Designing a minibinder against quinol monooxygenase YgiN

The target is the quinol monooxygenase YgiN from Pseudomonadota.

Target sequence: MIVRTACLEGTVKPEDIDRFDAFIASEVVPLMKRFPGVRSVRVMRAQAVEDNGPMLHMTFESVYDTVDAMDHAFAHPVRQMLKRKMAEAMPLFEGRLFHITQKLLADEPVLATPELRGTDGSQES

Starting binder sequence: MERLARRIDEAARKGDKESLRRAYDLMGRFIEKYFPGDPDALEFLNRLDPYISPDDPKFREQRNLFQFVFVSLYENYLEMMRLKRRGGR

Folding the sequences together gives this model.
């Protein structure tokens, strides 16, 4: 599987962060979900930048089966719709935008949690 | 990087008044070369104000938008080039 990641390296002013986040969640994420063949989308804002890492303020992930599936999705008109919506928010962002195409090596959920409180009659084993 | 795109990137990153005007002119040439008459590309260019004063309170917002518009156009260019290489088979 392939993950396409958009990276916003830079800053949004503290007074604008909530408005920027809300716009991304309400206006941008719905369009990301409409790309043909997209399997999942994830958008994350940096909580902290550790170990003198790059100031990656926000990352946008979209998952596809293959590079060809991604190329097909990127030819769809929804891509330009997404860019037009991003143009409404990007005046608030100072920095650079770049993209990474990544091979997904593992995507393994951890769904089971052992019961810790003993006697309710539900047992994992 | 495509030679014209490098010049746009450099001007947009410098971000002073003269550099934004130069980036705008170069973006117009980039669109004419690779996306002639493309309404999406022209709509992006129409969002930019190459004559904005550095004293205008919206100058910072315009500078930020210049960088985004360029990345959007350059991403479309890279996609076009990738599809041409594959389509040639």

All structures and binding outcomes described here are computed predictions, not measurements.

1. If the binder undergoes Asn64Gln, its complex with the target is predicted to form far less readily. In the starting design, our first template, Asn64 on helix 4 hydrogen-bonds to the backbone of target Pro91 and Phe93 and rests against these residues and Glu94. The mutant has no reliable modelled pose. Glutamine keeps the amide but adds a methylene, which probably puts that amide out of register with the target backbone.

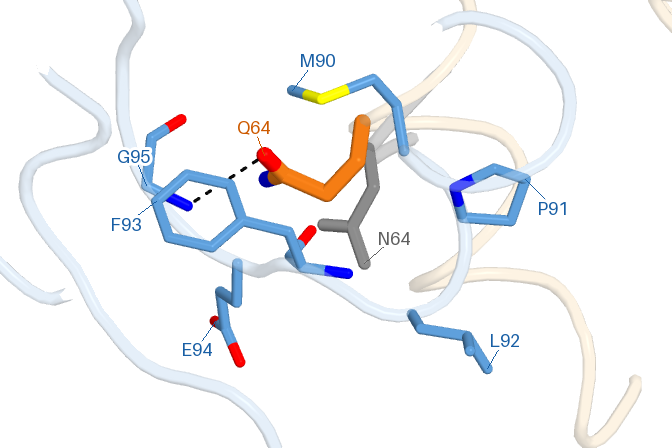
Asn64Gln, with the old side chain in gray, the new one in orange, and target residues Met90 through Gly95 in blue. In every panel, a dashed line is a polar contact in that particular model; the text counts only contacts that most of the models share.

2. With Asn64Met and Asn76Thr, the predicted hold of the binder on the target loosens greatly, and the mutant cannot be placed with confidence. Methionine lacks the hydrogen-bonding amide of binder Asn64. Further along helix 4, threonine replaces an amide that bonds to target Gln80 and Lys83. Either loss could contribute.

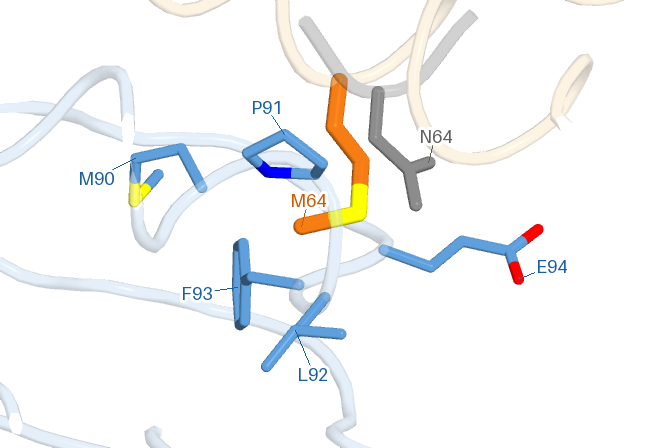
Asn64Met, laid onto the template's pose, beside target residues Met90 through Glu94.

3. Here Arg63Leu is examined, and predicted binding is diminished by it. Binder Arg63, on helix 4, forms a salt bridge with Glu94 in a target loop, whereas the uncharged leucine finds no lasting partner. Binder Arg60 also loses contact with target Lys13, suggesting that the bridge helps seat this end of the helix.

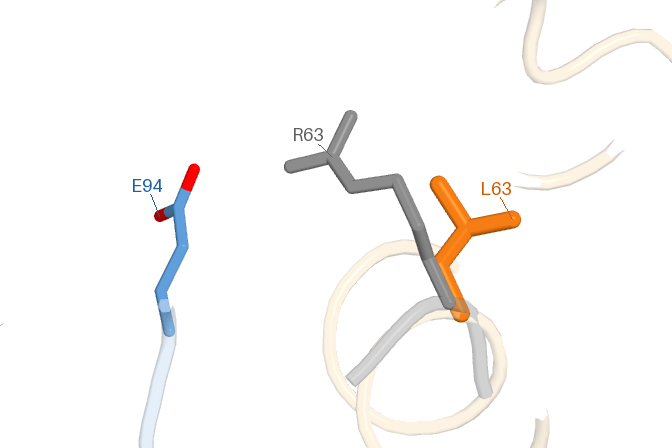
Arg63Leu beside target Glu94.

4. Compared with the template, Phe44Trp is predicted to be about equivalent. On binder helix 3, phenylalanine lies against target Lys83, and the larger indole also reaches Arg84 and Ala87. However, binder Asp40 no longer packs with target Gln80, nor binder Arg47 with target Ala87. Gains and losses appear to cancel, and Phe44 stays.

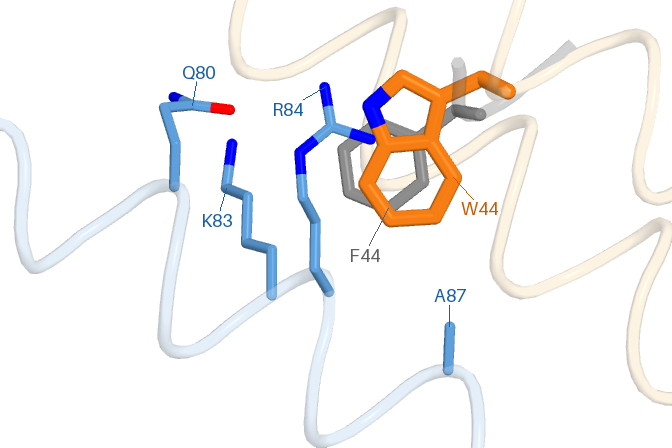
Phe44Trp with target Gln80, Lys83, Arg84 and Ala87.

5. For Arg63Lys with Asn64Val, computed affinity shows a steep decline from the template, and no dependable pose emerges. Lysine keeps the positive charge that pairs with target Glu94, but valine's side chain cannot hydrogen-bond to the backbone of target Pro91 and Phe93. Losing the asparagine is the likelier cause, although the pair does not separate the two effects.

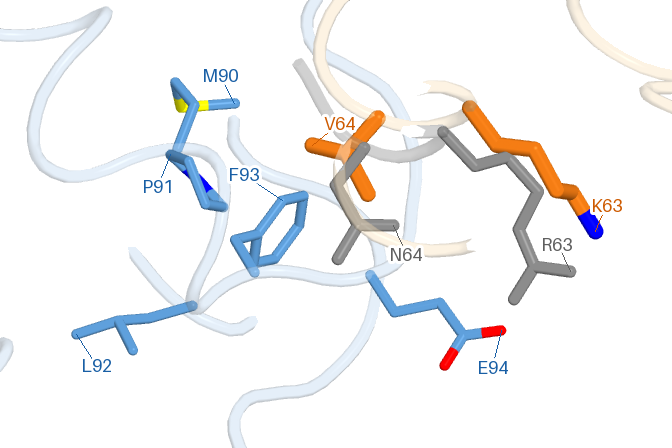
Arg63Lys and Asn64Val with target residues Met90 through Glu94.

6. If the binder undergoes Arg47Ala, the complex is expected to form much less readily. Arg47 reaches from binder helix 3 to lie against target Ala87, and the alanine mutant has no trustworthy pose. A methyl group may be too short to span the gap, but this contact alone hardly explains so large a loss.

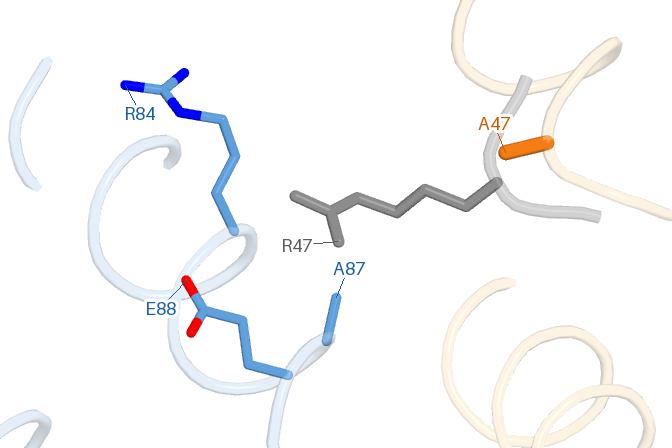
Arg47Ala, laid onto the template's pose, near target Arg84, Ala87 and Glu88.

7. With Leu65Phe, the modelled hold on the target loosens sharply. Both side chains touch target Ala87 and Pro91 from helix 4, so the visible losses lie elsewhere: binder Phe44 leaves target Lys83, and binder Arg47 leaves target Ala87. The bulkier ring plausibly keeps helix 3 from settling against the target.

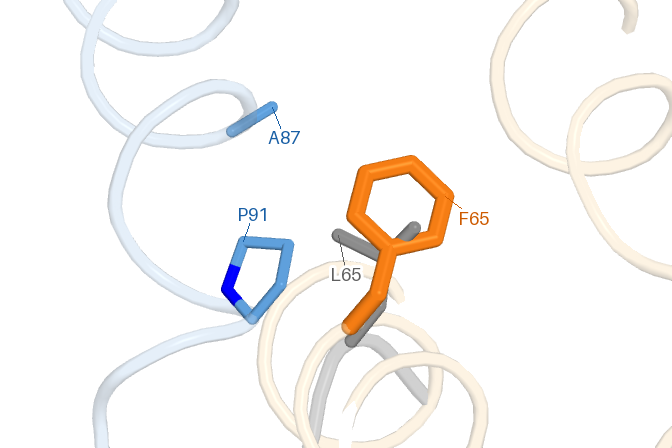
Leu65Phe with target Ala87 and Pro91.

8. The next mutation is Ser72Tyr, which diminishes predicted binding. Ser72, on binder helix 4, makes a backbone hydrogen bond with target Lys83. Tyrosine instead bonds to target Gln80 and lies against Gln80 and Lys83. Binder Asp40 gains a hydrogen bond to that same glutamine, but binder Phe44 shifts from target Lys83 to Arg84, and binder Arg47 and Leu65 lose target Ala87. The large ring seems to make its contacts at its neighbours' expense.

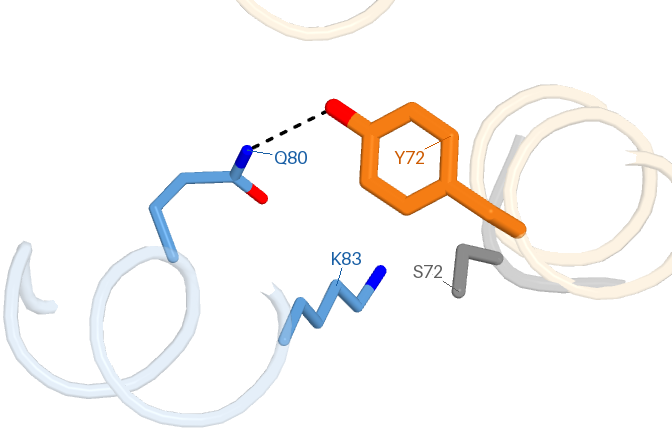
Ser72Tyr with target Gln80 and Lys83.

9. Set against the template, Phe68Tyr is predicted to bind better. The ring on helix 4 stays nestled among target Met86, Ala87, Met90 and Leu97, while the new hydroxyl hydrogen-bonds to the backbone of target Lys83. The gain probably comes from adding a polar anchor without sacrificing hydrophobic packing. This mutant becomes the template.

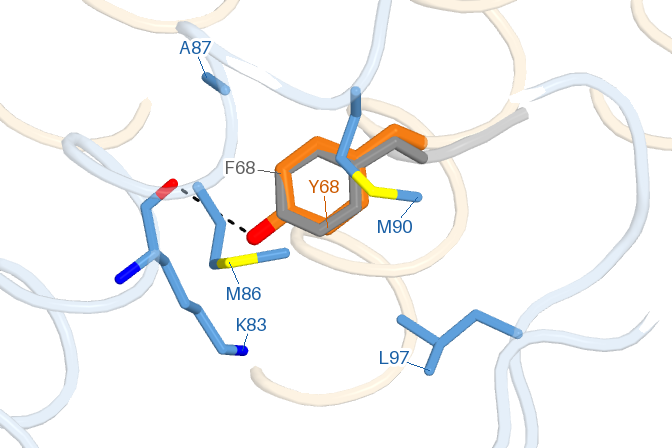
Phe68Tyr among target Lys83, Met86, Ala87, Met90 and Leu97.

10. For Asn76Asp, predicted affinity shows no real departure from the template. The binder exchanges hydrogen bonds to target Gln80 and Lys83 for a salt bridge with Lys83. A charge pair carries a desolvation cost, which may explain why the exchange comes out even. Asn76 is retained.

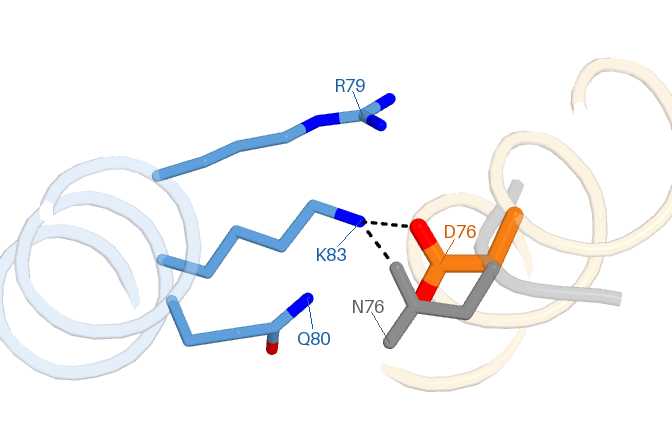
Asn76Asp with target Arg79, Gln80 and Lys83.

11. If the binder undergoes Glu79His, the complex is predicted to form more readily. In the template, Glu79 on helix 4 forms a salt bridge with target Arg79. Histidine hydrogen-bonds to that arginine and to the backbone of target Asp71, and fits against target Asp71, Phe74, Ala75 and Arg79. Binder Glu75 also gains a salt bridge to target Arg4 and packing with target Arg79 and His99. A polar ring apparently suits this mixed surface, and His79 is carried forward.

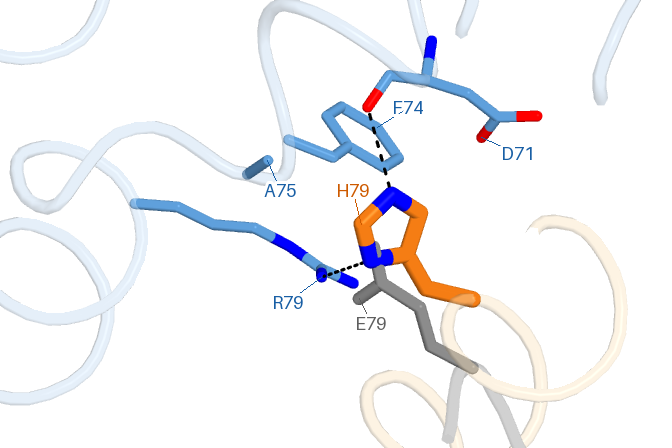
Glu79His with target Asp71, Phe74, Ala75 and Arg79.

12. With Arg13Glu and His79Gln, the binder's predicted hold loosens markedly. Arg13, on binder helix 1, sits near the like-charged target Arg96, yet glutamate there forms no stable contact. Binder Gln79 hydrogen-bonds to target Asp71 and touches Phe74, but gives up the ring's contacts with target Ala75 and Arg79. That smaller footprint may matter, though neither mutation is tested alone.

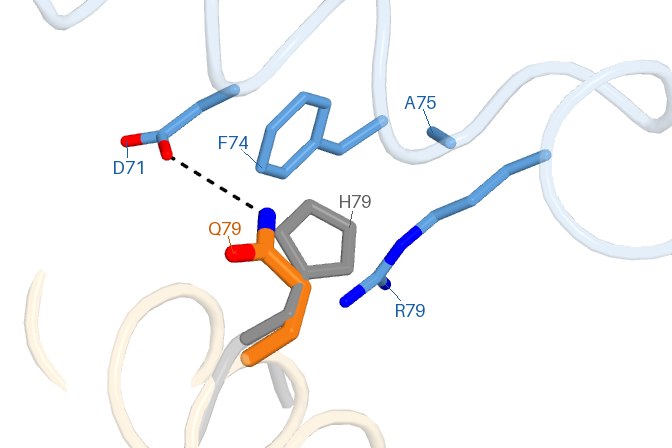
His79Gln with target Asp71, Phe74, Ala75 and Arg79.

13. Here Tyr68Phe and Arg82Gln are examined together, and modelled binding is diminished. Phenylalanine keeps the hydrophobic contacts but loses the hydrogen bond to the backbone of target Lys83. Glutamine, on helix 4, removes a positive charge near target Arg4, but replaces a salt bridge to target Asp71 with a hydrogen bond. Binder Glu75 loses its bridge to target Arg4 and its packing with Arg79, and binder His79 its packing with target Asp71. The result fits the earlier benefit of Tyr68, leaving the share of Arg82Gln unknown.

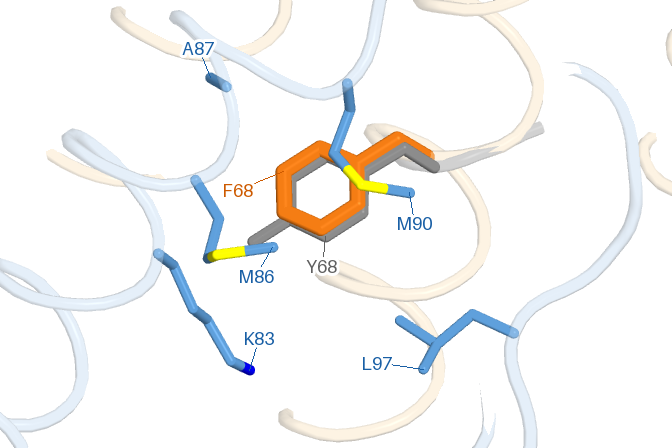
Tyr68Phe among target Lys83, Met86, Ala87, Met90 and Leu97.

14. Relative to the template, Ser72Ala with Glu75Asp is predicted to bind better. Alanine preserves the backbone hydrogen bond with target Lys83. Aspartate keeps the salt bridges from helix 4 to target Arg4, Arg79 and Lys83, and gains a backbone hydrogen bond with Arg79 in place of packing against it. It still touches target His99 but no longer hydrogen-bonds to it. Smaller side chains may let the helix sit more snugly, but the credit belongs to the pair. Both enter the template.

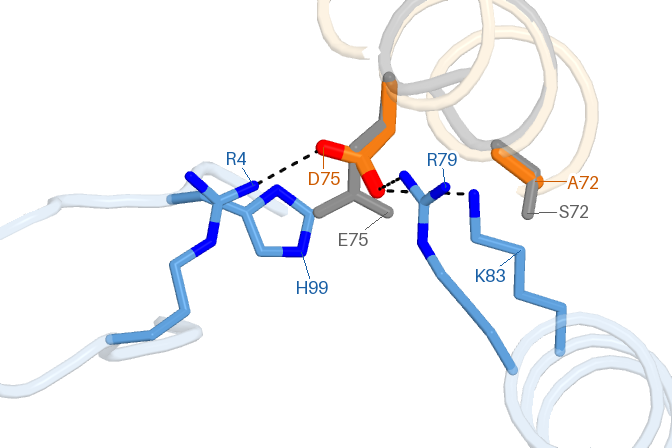
Ser72Ala and Glu75Asp with target Arg4, Arg79, Lys83 and His99.

15. For Glu61Tyr, expected affinity stays about level with the template. From early in helix 4, either side chain leans on target Pro91. The ring finds no additional partner, which may be why it offers no advantage. Glu61 remains.

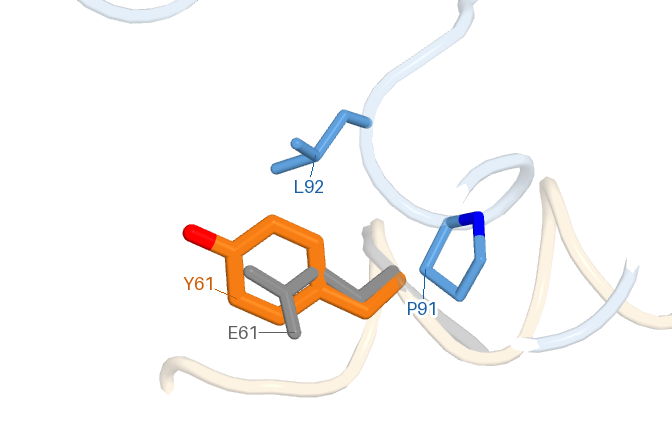
Glu61Tyr beside target Pro91 and Leu92.

16. If the binder undergoes Arg89Tyr, the modelled complex forms about as readily as before. This is the binder's last residue, in a loop, and neither side chain stays in contact with the target. The mutation is not kept.

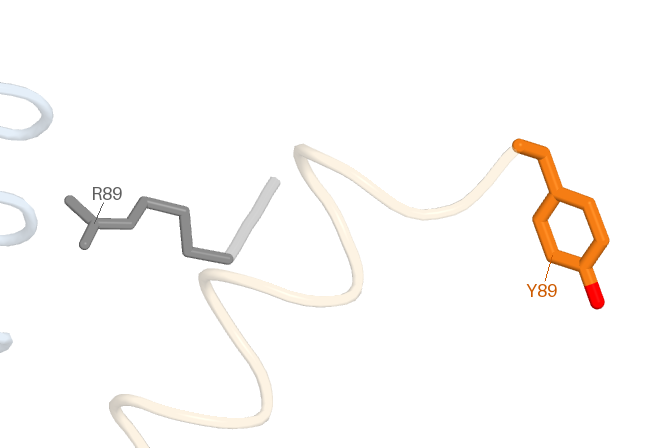
Arg89Tyr, with the template laid onto the mutant's pose and no target residue close enough to draw.

17. With Arg47Asp and Asp75His, the predicted hold loosens severely, and no convincing pose is found. Aspartate shortens the binder side chain that reaches target Ala87 and reverses its charge. Histidine removes the negative charge facing target Arg4, Arg79 and Lys83. Either could be damaging, and the template is unchanged.

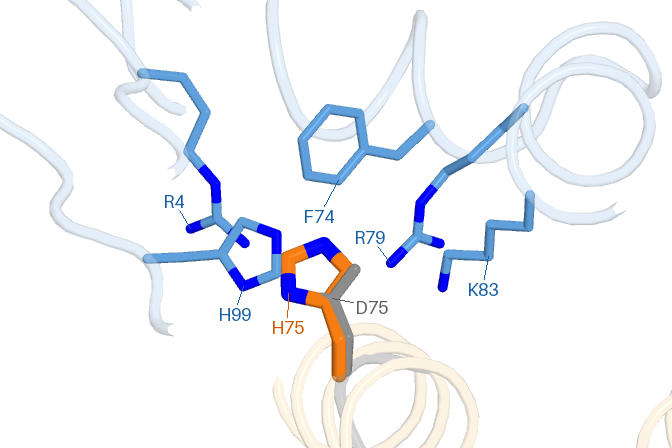
Asp75His, laid onto the template's pose, with target Arg4, Phe74, Arg79, Lys83 and His99.

The best design overall is mutant 14, which carries Phe68Tyr, Ser72Ala, Glu75Asp and Glu79His. It is predicted to bind far better than the starting design, and its interface is modelled with confidence.

Final binder sequence: MERLARRIDEAARKGDKESLRRAYDLMGRFIEKYFPGDPDALEFLNRLDPYISPDDPKFREQRNLFQYVFVALYDNYLHMMRLKRRGGR

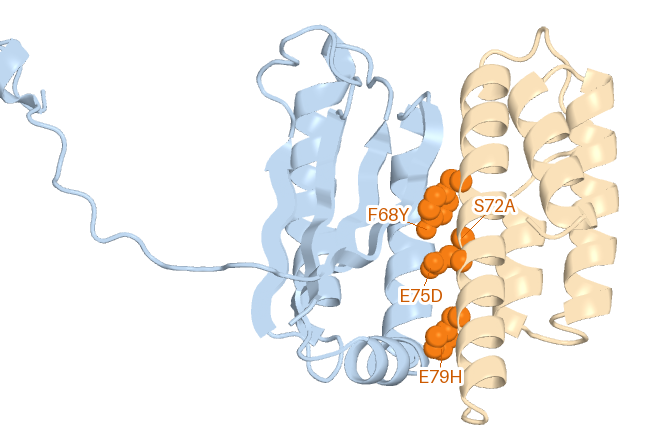
The final complex, with the target in pale blue, the binder in pale orange, and side chains that differ from the start as orange spheres.

Against YgiN, the predictions favor an interface carried by binder helix 4 and supported by helix 3. At one end, they favor the short amide of binder Asn64 against the backbone of target Pro91 and Phe93, with a positive residue at binder position 63 facing target Glu94. In the middle, binder Tyr68 supplies a ring for the target's hydrophobic patch and a hydroxyl for the adjoining backbone. Further along, they favor a small residue at binder position 72 together with a short acid at 75, which meets target Arg4, Arg79 and Lys83. Binder position 79 does best with histidine, which both packs and hydrogen-bonds.

The predictions disfavor replacing binder Asn64, truncating Arg47, and placing large aromatic rings at positions 65 or 72, where bulk appears to disturb the contacts of helix 3. Extra ring surface at binder positions 44, 61 and 89 brings no clear predicted benefit.